The starting design was a nanobody of 114 residues, modelled against a bacterial toxin. Both chains are numbered sequentially, so nanobody positions do not follow an antibody numbering scheme.

Target: MRYQVSVQFEFDPGKSDSNKTKHGINFVEAQALWKSKHVLLGAKGALEKRYLIIGRIGGEYWSAIITYRGAAIRIISVRKSTAIEIEAYAKIAG

Starting nanobody: QVQLVESGGGLVQVGGSLRLSCVVSGSVSIYSAMGWYRQAPGKRREMVADIFADGNADYAGSVKGRFTISRDNAKKTSYLQMNNVKPEDTGVYYCRLLDSGSYWGQGTQVTVSS

Structure prediction before any mutation:
């Protein structure tokens, strides 16, 4: 067996819709982050360990806050990357 | 297919040191996060340390200042240097890889004795 297993995603549909309104991307669209080069960093979380993923979708950099739920990735929020995050990406992956 | 193999566990005296290694086999991104968790009998598995793509690390409060996580991306390996070990550090230590999924090793036993 030589093909990659599909990545499983979960998210709150209401938060995905509001994220689209606020940031111009919903959590279905954001799954494209995992299709290209991306980096995984630490993020602050209150009750559950959270991670920051930085990557590109088309010509823009996006940053997602995620957590892992068993085998699935739970998307919590997504926004355009800050200048500091783009710099971090370039230093690690660039 | 990803496999994680821990090594370096064993018996260590209170105040002593031990270094754990986790070798990842298969296709793995150097942009992933790696970690170490532990579980004592009858207790929940708890985070010990995480190391991220930028080399920054997070530590549990109980091990901060005593343990150091590091990684060697060329060897696909993470390390946990355990210094000044205490009886409460006894448990099974599991390495973890976070990429497009979450992967666990089988664990290595660490036993701290006086």
């Amino acid at each position: 067996m030589r093909y990659q297993v599909s990545v499983q995603f979960e998210f709150d549909p209401g938060k995905s819709d509001s994220n689209k309104t606020k940031h111009g991307i919903n959590f279905v669209e954001a799954q494209a982050l995992w299709k290209s080069k991306h980096v995984l960093l630490g993020a602050k979380g209150a009750l559950e360990k959270r991670y920051l993923i930085i990557g590109r979708i088309g010509g823009e950099y996006w940053s997602a806050i995620i957590t892992y739920r068993g085998a699935a990735i739970r998307i919590i929020s997504v926004r355009k990357s800050t200048a500091i995050e783009i710099e971090a990406y370039a230093k690690i992956a660039g | 297919q990803v496999q994680l193999v821990e090594s370096g566990g064993g018996l260590v005296q209170v105040g002593g040191s031990l270094r754990l290694s986790c070798v990842v086999s298969g296709s793995v991104s150097i942009y992933s996060a790696m970690g170490w968790y532990r579980q004592a009998p009858g207790k929940r598995r708890e985070m010990v340390a995480d190391i991220f793509a930028d080399g920054n690390a997070d530590y549990a409060g109980s091990v901060k200042g005593r343990f150091t996580i590091s990684r060697d991306n060329a060897k696909k390996t993470s390390y946990l240097q355990m210094n000044n070990v205490k009886p409460e550090d006894t448990g099974v230590y599991y390495c973890r890889l976070l990429d497009s999924g979450s992967y666990w090793g089988q664990g290595t036993q660490v036993t701290v004795s006086s």

All structures and binding effects described here were inferred by computation, and none was observed experimentally.

The nanobody sat across a group of the toxin's strands. In CDR1, Tyr31 lay against target Lys37, Val39, Ile92 and Ala93, and Ala33 against Leu40. The backbones of Tyr31 and of Ala53 in CDR2 both hydrogen-bonded to the backbone of target Leu40. Elsewhere in CDR2, Phe52 and Asp54 flanked target Leu41, while Asp50 and Asp58 formed salt bridges with target Lys49. Leu98, Asp99 and Ser102 of CDR3 gathered around target Tyr68. This design was the first lead.

## Round 1: Asp54Asn/Asp99Gly

Binder Asp54 rested on target Leu41 and Ile92, and the backbone of Asp99 hydrogen-bonded to target Tyr68. The double variant was inferior to the current lead by the score. Both positions kept their contacts and Phe52 reached target Leu40, but Ala33 and Ala53 lost their hold on that residue. Looser backbone pairing may explain the result, although neither substitution was isolated.

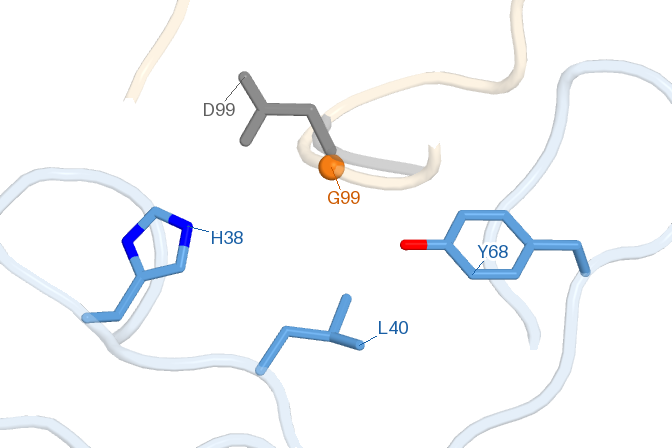
Asp99Gly beside target His38, Leu40 and Tyr68, with the old side chain in gray, the new one in orange and target residues in blue. The close-ups each come from a single predicted structure, whose polar contacts are dashed; only those that persist from model to model count as bonds in the text.

## Round 2: Leu98Gln

Leu98 in CDR3 lay against two target rings, Tyr51 and Tyr68. With glutamine there, predicted binding was weaker. Gln98 retained only Tyr68, and Ala33 left target Leu40, though Ser100 gained target Val7. A polar amide probably suited this aromatic surface less well than a branched hydrocarbon.

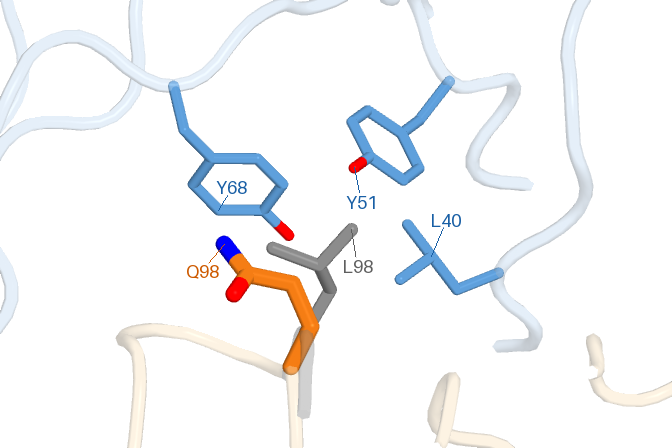
Leu98Gln with target Leu40, Tyr51 and Tyr68.

## Round 3: Asp50Pro

Asp50 in CDR2 pressed against target Lys49 and paired with its charge. The proline variant was far less likely to bind, by the model. It could not be placed reliably on the target, so its contacts are unknown. Proline removes both the charge and a backbone hydrogen-bond donor, and may have disturbed the loop as well as the salt bridge.

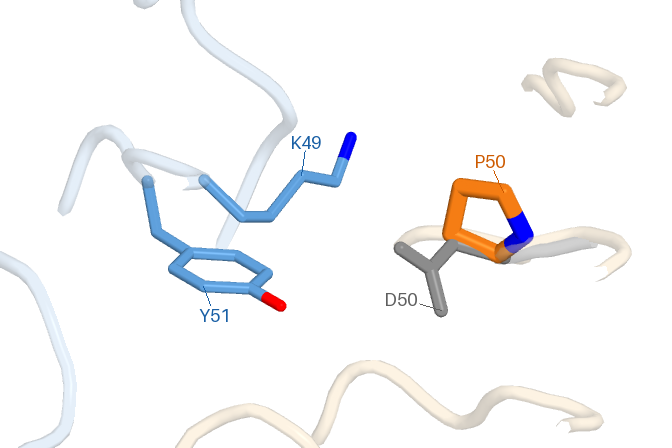
Asp50Pro, overlaid on the earlier design's pose, near target Lys49 and Tyr51.

## Round 4: Ser100Arg

Ser100 in CDR3 only grazed target Val7, Trp34 and Ile73. Arginine was computed to be favorable, and the variant became the current lead. Arg100 lay against target Val7 and His38 and hydrogen-bonded to the backbone of Trp34, while Ala53 slipped off Ile92. The longer side chain apparently spanned a patch that serine could scarcely reach.

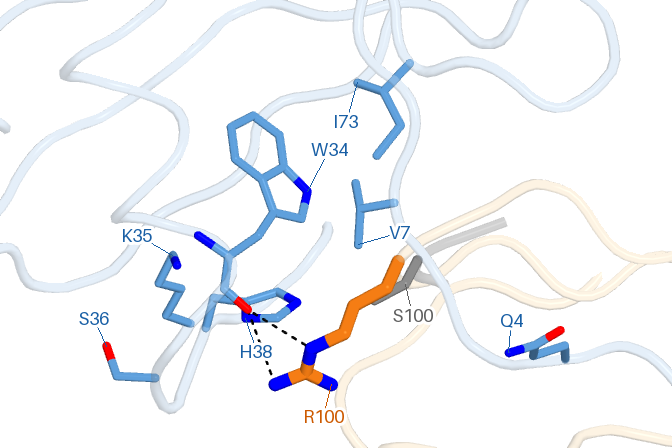
Ser100Arg among target residues including Val7, Trp34, His38 and Ile73.

## Round 5: Asp99Met

In the current lead, Asp99 hydrogen-bonded to target His38 and, through its backbone, to Tyr68. Methionine made predicted binding much weaker. The backbone bond survived, but the bond to His38 disappeared and Ser102 lost contact with target Tyr68. This suggests that His38 needed a hydrogen-bonding partner, a role that methionine fills poorly.

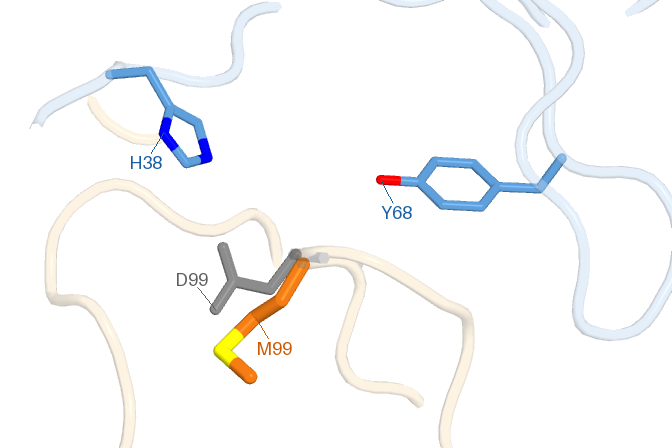
Asp99Met with target His38 and Tyr68.

## Round 6: Gly101Phe

Gly101 in CDR3 made only marginal contact with target Tyr68. Phenylalanine was about level with the current lead by the score and was not kept. Its ring reached target Ser6 and Val7, and Arg100 settled against Trp34, but Ser102 left Tyr68. The gains and the loss may have cancelled.

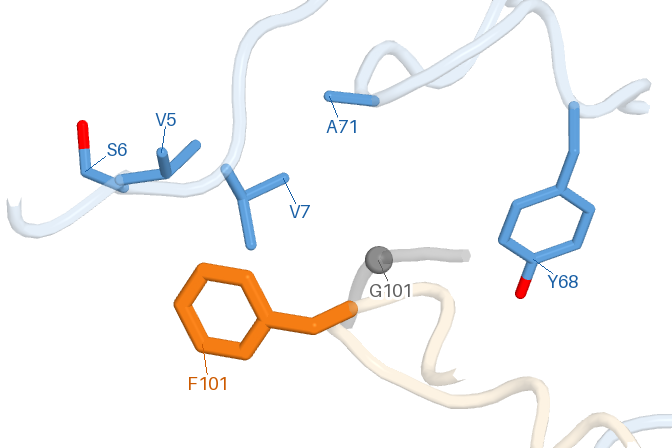
Gly101Phe near target Val5, Ser6, Val7 and Tyr68.

## Round 7: Asp54Gln

Asp54, which touched target Leu41 and Ile92, was next changed alone. The substitution was computed to be strongly unfavorable. Gln54 kept only Ile92, and both the Asp50 salt bridge to target Lys49 and the Ala53 backbone bond to Leu40 were lost. Losses at these other positions suggest that aspartate helped hold CDR2 in shape.

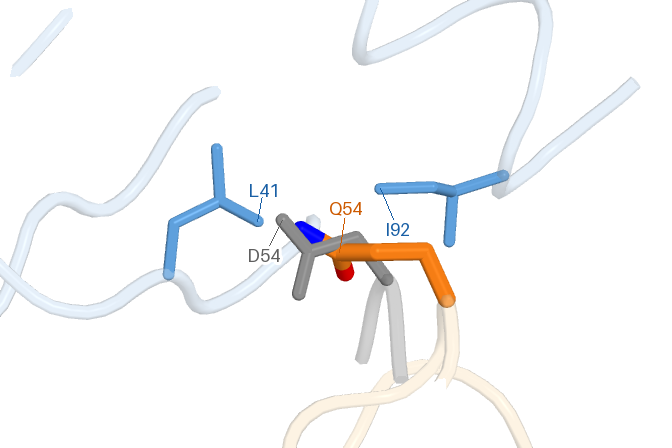
Asp54Gln with target Leu41 and Ile92.

## Round 8: Ala53Met/Arg100Trp

Ala53 paired with the backbone of target Leu40, while Arg100 engaged target Val7, Trp34 and His38. By the model, this variant was less likely to bind. Met53 touched Ile92, and Trp100 touched Trp34 and His38 but not Val7. Despite new packing by binder Asp50, Asp58 and Arg96, both backbone bonds to Leu40 and the Asp50 salt bridge were gone. The added bulk may have shifted the interface, but the two effects could not be separated.

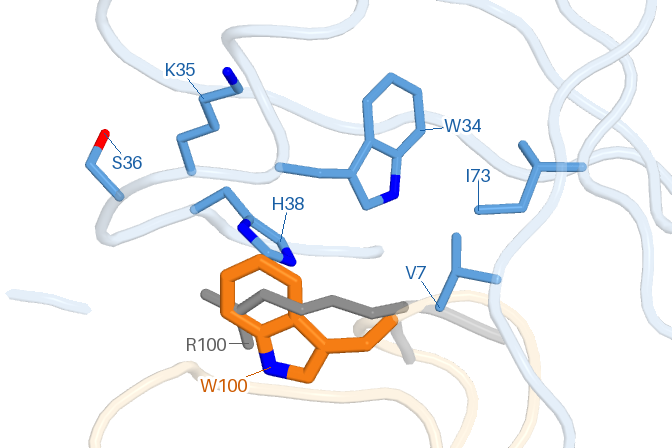
Arg100Trp near target Val7, Trp34, His38 and Ile73.

## Round 9: Tyr31Phe/Asp54Thr

Tyr31 covered target Lys37, Val39, Ile92 and Ala93 and bonded to the Leu40 backbone, while Asp54 touched Leu41 and Ile92. Predicted binding was weaker for the pair. Phe31 lost Val39 and its backbone bond, and Thr54 lost Leu41. The Asp50 salt bridge and Ala53 backbone bond also vanished, as in round 7. That resemblance pointed to position 54 without excluding a cost at position 31.

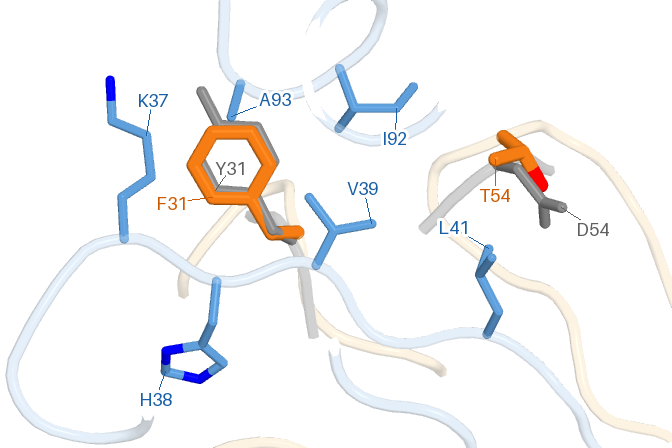
Tyr31Phe/Asp54Thr near target Lys37, Val39, Leu41, Ile92 and Ala93.

## Round 10: Asp58Ser/Tyr103Glu

Asp58 formed a salt bridge with target Lys49, and Tyr103 in CDR3 brushed target Val5. The variant proved far inferior by the score. Ser58 made only a hydrogen bond to Lys49, and Glu103 remained peripheral. Phe52 gained target Leu40, the backbone bond to Tyr68 passed from Asp99 to Leu98, Arg100 left Val7 and Ser102 left Tyr68. The lost charge pair, the rearranged CDR3 or both could have been responsible.

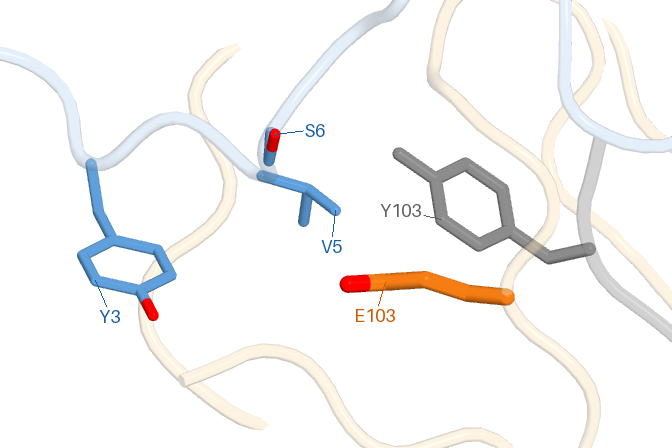
Tyr103Glu with target Tyr3, Val5 and Ser6.

## Round 11: Phe52Trp

Phe52 in CDR2 lay over target Leu41, Gly42 and Tyr51. Tryptophan left the nanobody much less likely to bind, by the model. Trp52 kept those contacts and added Lys49, while Ser32 reached target Leu40 and Ala53 reached Ile92. However, Ala33 and the Ala53 backbone lost Leu40, and Ser102 lost Tyr68. The double ring was probably too large to fit without displacing its neighbors.

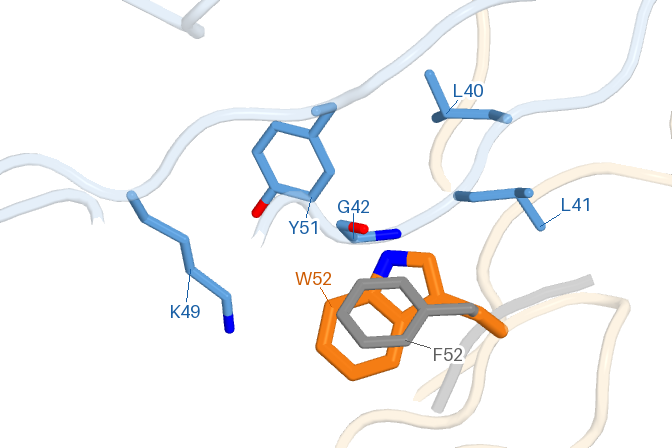
Phe52Trp with target Leu40, Leu41, Gly42, Lys49 and Tyr51.

## Round 12: Arg100Met

Arg100 touched target Val7 and His38 and bonded to the backbone of Trp34. Methionine was computed to be unfavorable. It contacted Trp34 alone, and although Ala53 regained target Ile92, Ser102 lost Tyr68. Length by itself seemed insufficient when the side chain covered so little of the patch.

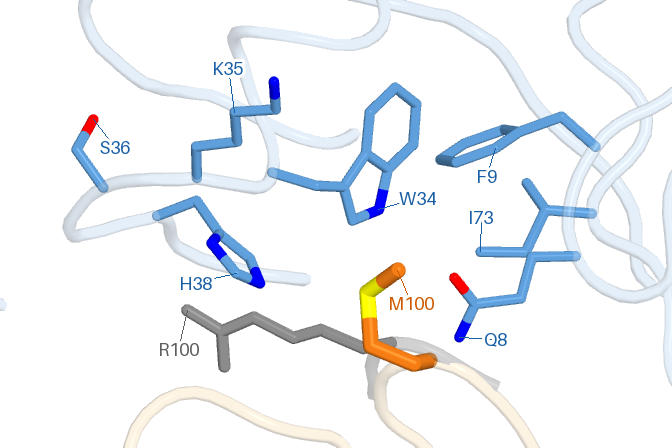
Arg100Met near target Trp34, Lys35, His38 and Ile73.

## Round 13: Phe52Tyr

Here a hydroxyl was added to Phe52, the ring resting on target Leu41, Gly42 and Tyr51. Predicted binding was stronger, and this variant became the current lead. Tyr52 preserved the packing and added a hydrogen bond to target Lys49, while Ala53 recovered Ile92. Tyrosine apparently reached the lysine without the disruption caused by tryptophan.

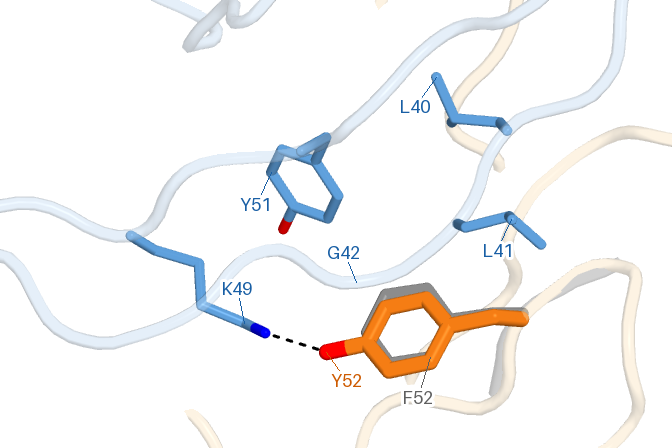
Phe52Tyr with target Leu40, Leu41, Gly42, Lys49 and Tyr51.

## Round 14: Arg100Tyr/Gly101Ala

Arg100 spanned target Val7, Trp34 and His38, and Gly101 skirted Tyr68. Together the substitutions were computed to be roughly neutral, and the current lead was retained. Tyr100 lacked arginine's hydrogen bond but lay against target Val5, Val7, Trp34 and His38, while Ala101 only grazed Tyr68 and Ala71. Broad packing may have compensated for the bond, implying that a positive charge was not essential.

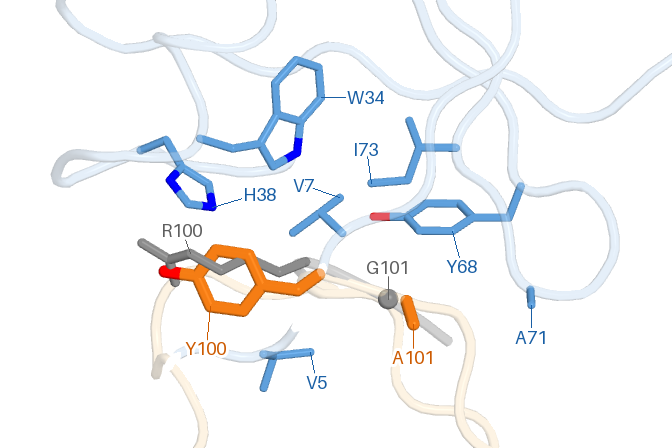
Arg100Tyr/Gly101Ala near target Val5, Val7, Trp34, His38, Tyr68 and Ala71.

## Round 15: Ala53Glu

Ala53 touched target Ile92 and paired with the Leu40 backbone. Glutamate was markedly inferior by the score. Glu53 kept Ile92 but lost the backbone bond, and Tyr31 lost its own bond to Leu40 along with target Lys37 and Val39. Methionine had likewise been accompanied by the loss of both bonds, suggesting that this site had little room for a long side chain.

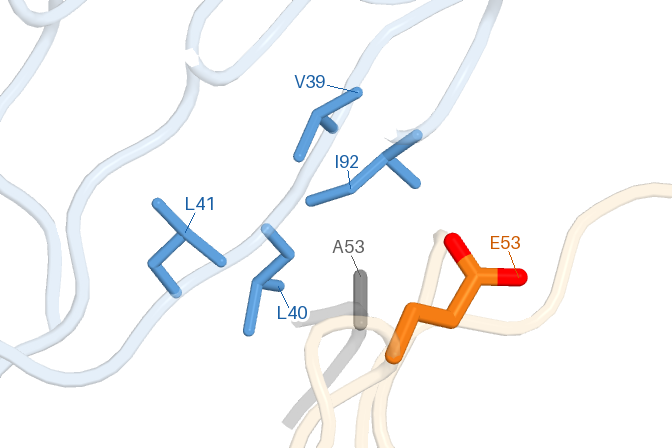
Ala53Glu with target Val39, Leu40, Leu41 and Ile92.

## Round 16: Ser27Arg/Ala57Thr

Neither Ser27 in CDR1 nor Ala57 in CDR2 made lasting contact with the target. Predicted binding was essentially unchanged, and the pair was not carried forward. Arg27 and Thr57 also stayed clear of the target, which probably explained the lack of effect.

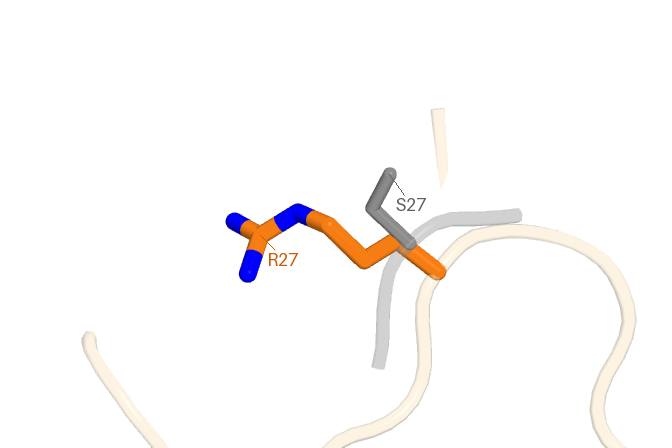
Ser27Arg, with no target residue close enough to be drawn.

## Round 17: Tyr31Trp/Arg100Pro

Tyr31 contacted target Lys37, Val39, Leu40, Ile92 and Ala93, and Arg100 contacted target Val7, Trp34 and His38. The model rated this variant less likely to bind. Trp31 lost Lys37. Pro100 touched Val7 and Trp34 but gave up His38 and the hydrogen bond to Trp34. It also took over the backbone bond to Tyr68 from Asp99, as Leu98 gained target Leu40. Proline may have reshaped CDR3, although its effect was not isolated.

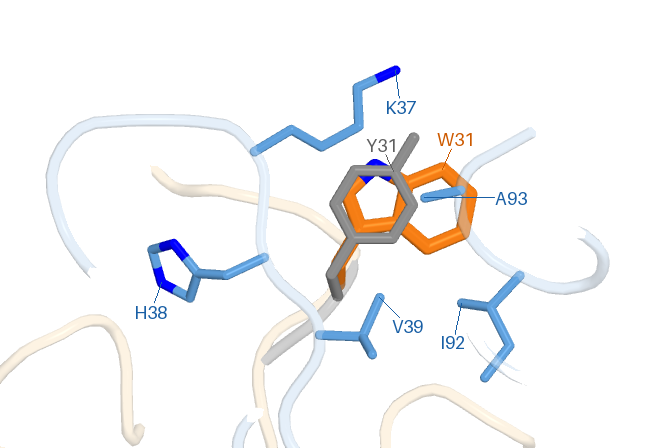
Tyr31Trp with target Lys37, His38, Val39, Ile92 and Ala93.

## Round 18: Asp99Tyr/Gly101Ala

Asp99 hydrogen-bonded to target His38 and Tyr68, while Gly101 hardly reached Tyr68. The double variant was superior by the score and became the current lead. Tyr99 kept the backbone bond to Tyr68, lay against His38 and hydrogen-bonded to both its side chain and its backbone. Ala101 remained marginal. The contacts pointed to tyrosine, which combined packing with the polar bonding that methionine lacked, but neither substitution was tested alone.

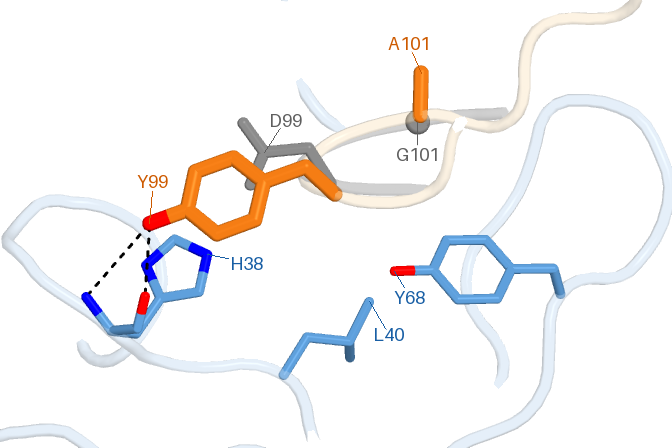
Asp99Tyr/Gly101Ala with target His38, Leu40 and Tyr68.

## The final design

The best design overall carried Phe52Tyr/Asp99Tyr/Ser100Arg/Gly101Ala. Its predicted binding was much stronger than that of the starting nanobody, and its interface was modelled with confidence.

Final nanobody: QVQLVESGGGLVQVGGSLRLSCVVSGSVSIYSAMGWYRQAPGKRREMVADIYADGNADYAGSVKGRFTISRDNAKKTSYLQMNNVKPEDTGVYYCRLLYRASYWGQGTQVTVSS

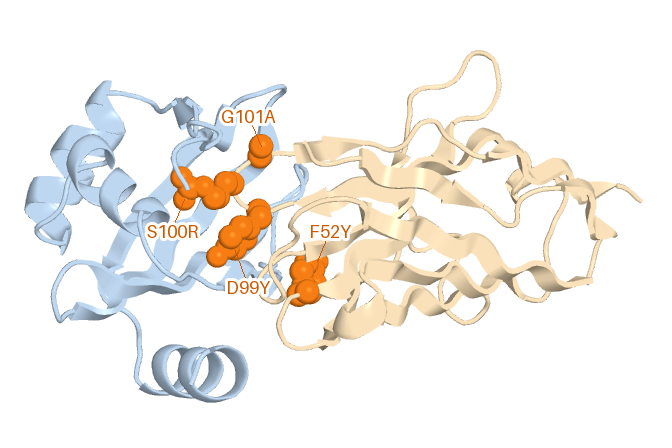
The whole final complex, with the target in pale blue, the binder in pale orange and side chains that differ from the start as orange spheres.

The predictions favored a binder that preserved backbone pairing with target Leu40 through positions 31 and 53, with tyrosine at 31 covering the surface around target Val39 and Ile92, a small alanine at 53 and aspartate at 54. Target Lys49 was best served by acidic residues at binder positions 50 and 58 and by tyrosine at 52, whose ring also lay over target Leu41, Gly42 and Tyr51. In CDR3, the predictions favored a hydrophobic leucine at 98 against target Tyr51 and Tyr68, and a residue at 99 able to hydrogen-bond to target His38, with tyrosine in the best design. Position 100 called for a side chain reaching across the target patch of Val7, Trp34 and His38, as arginine did and tyrosine apparently could.

The predictions argued against proline at 50, tryptophan at 52, long side chains at 53, the tested replacements for Asp54, glutamine at 98 and methionine at 99 or 100. Binder positions 27, 57 and 101 appeared tolerant. Added bulk was computed to help only when the existing backbone bonds and salt bridges stayed in place.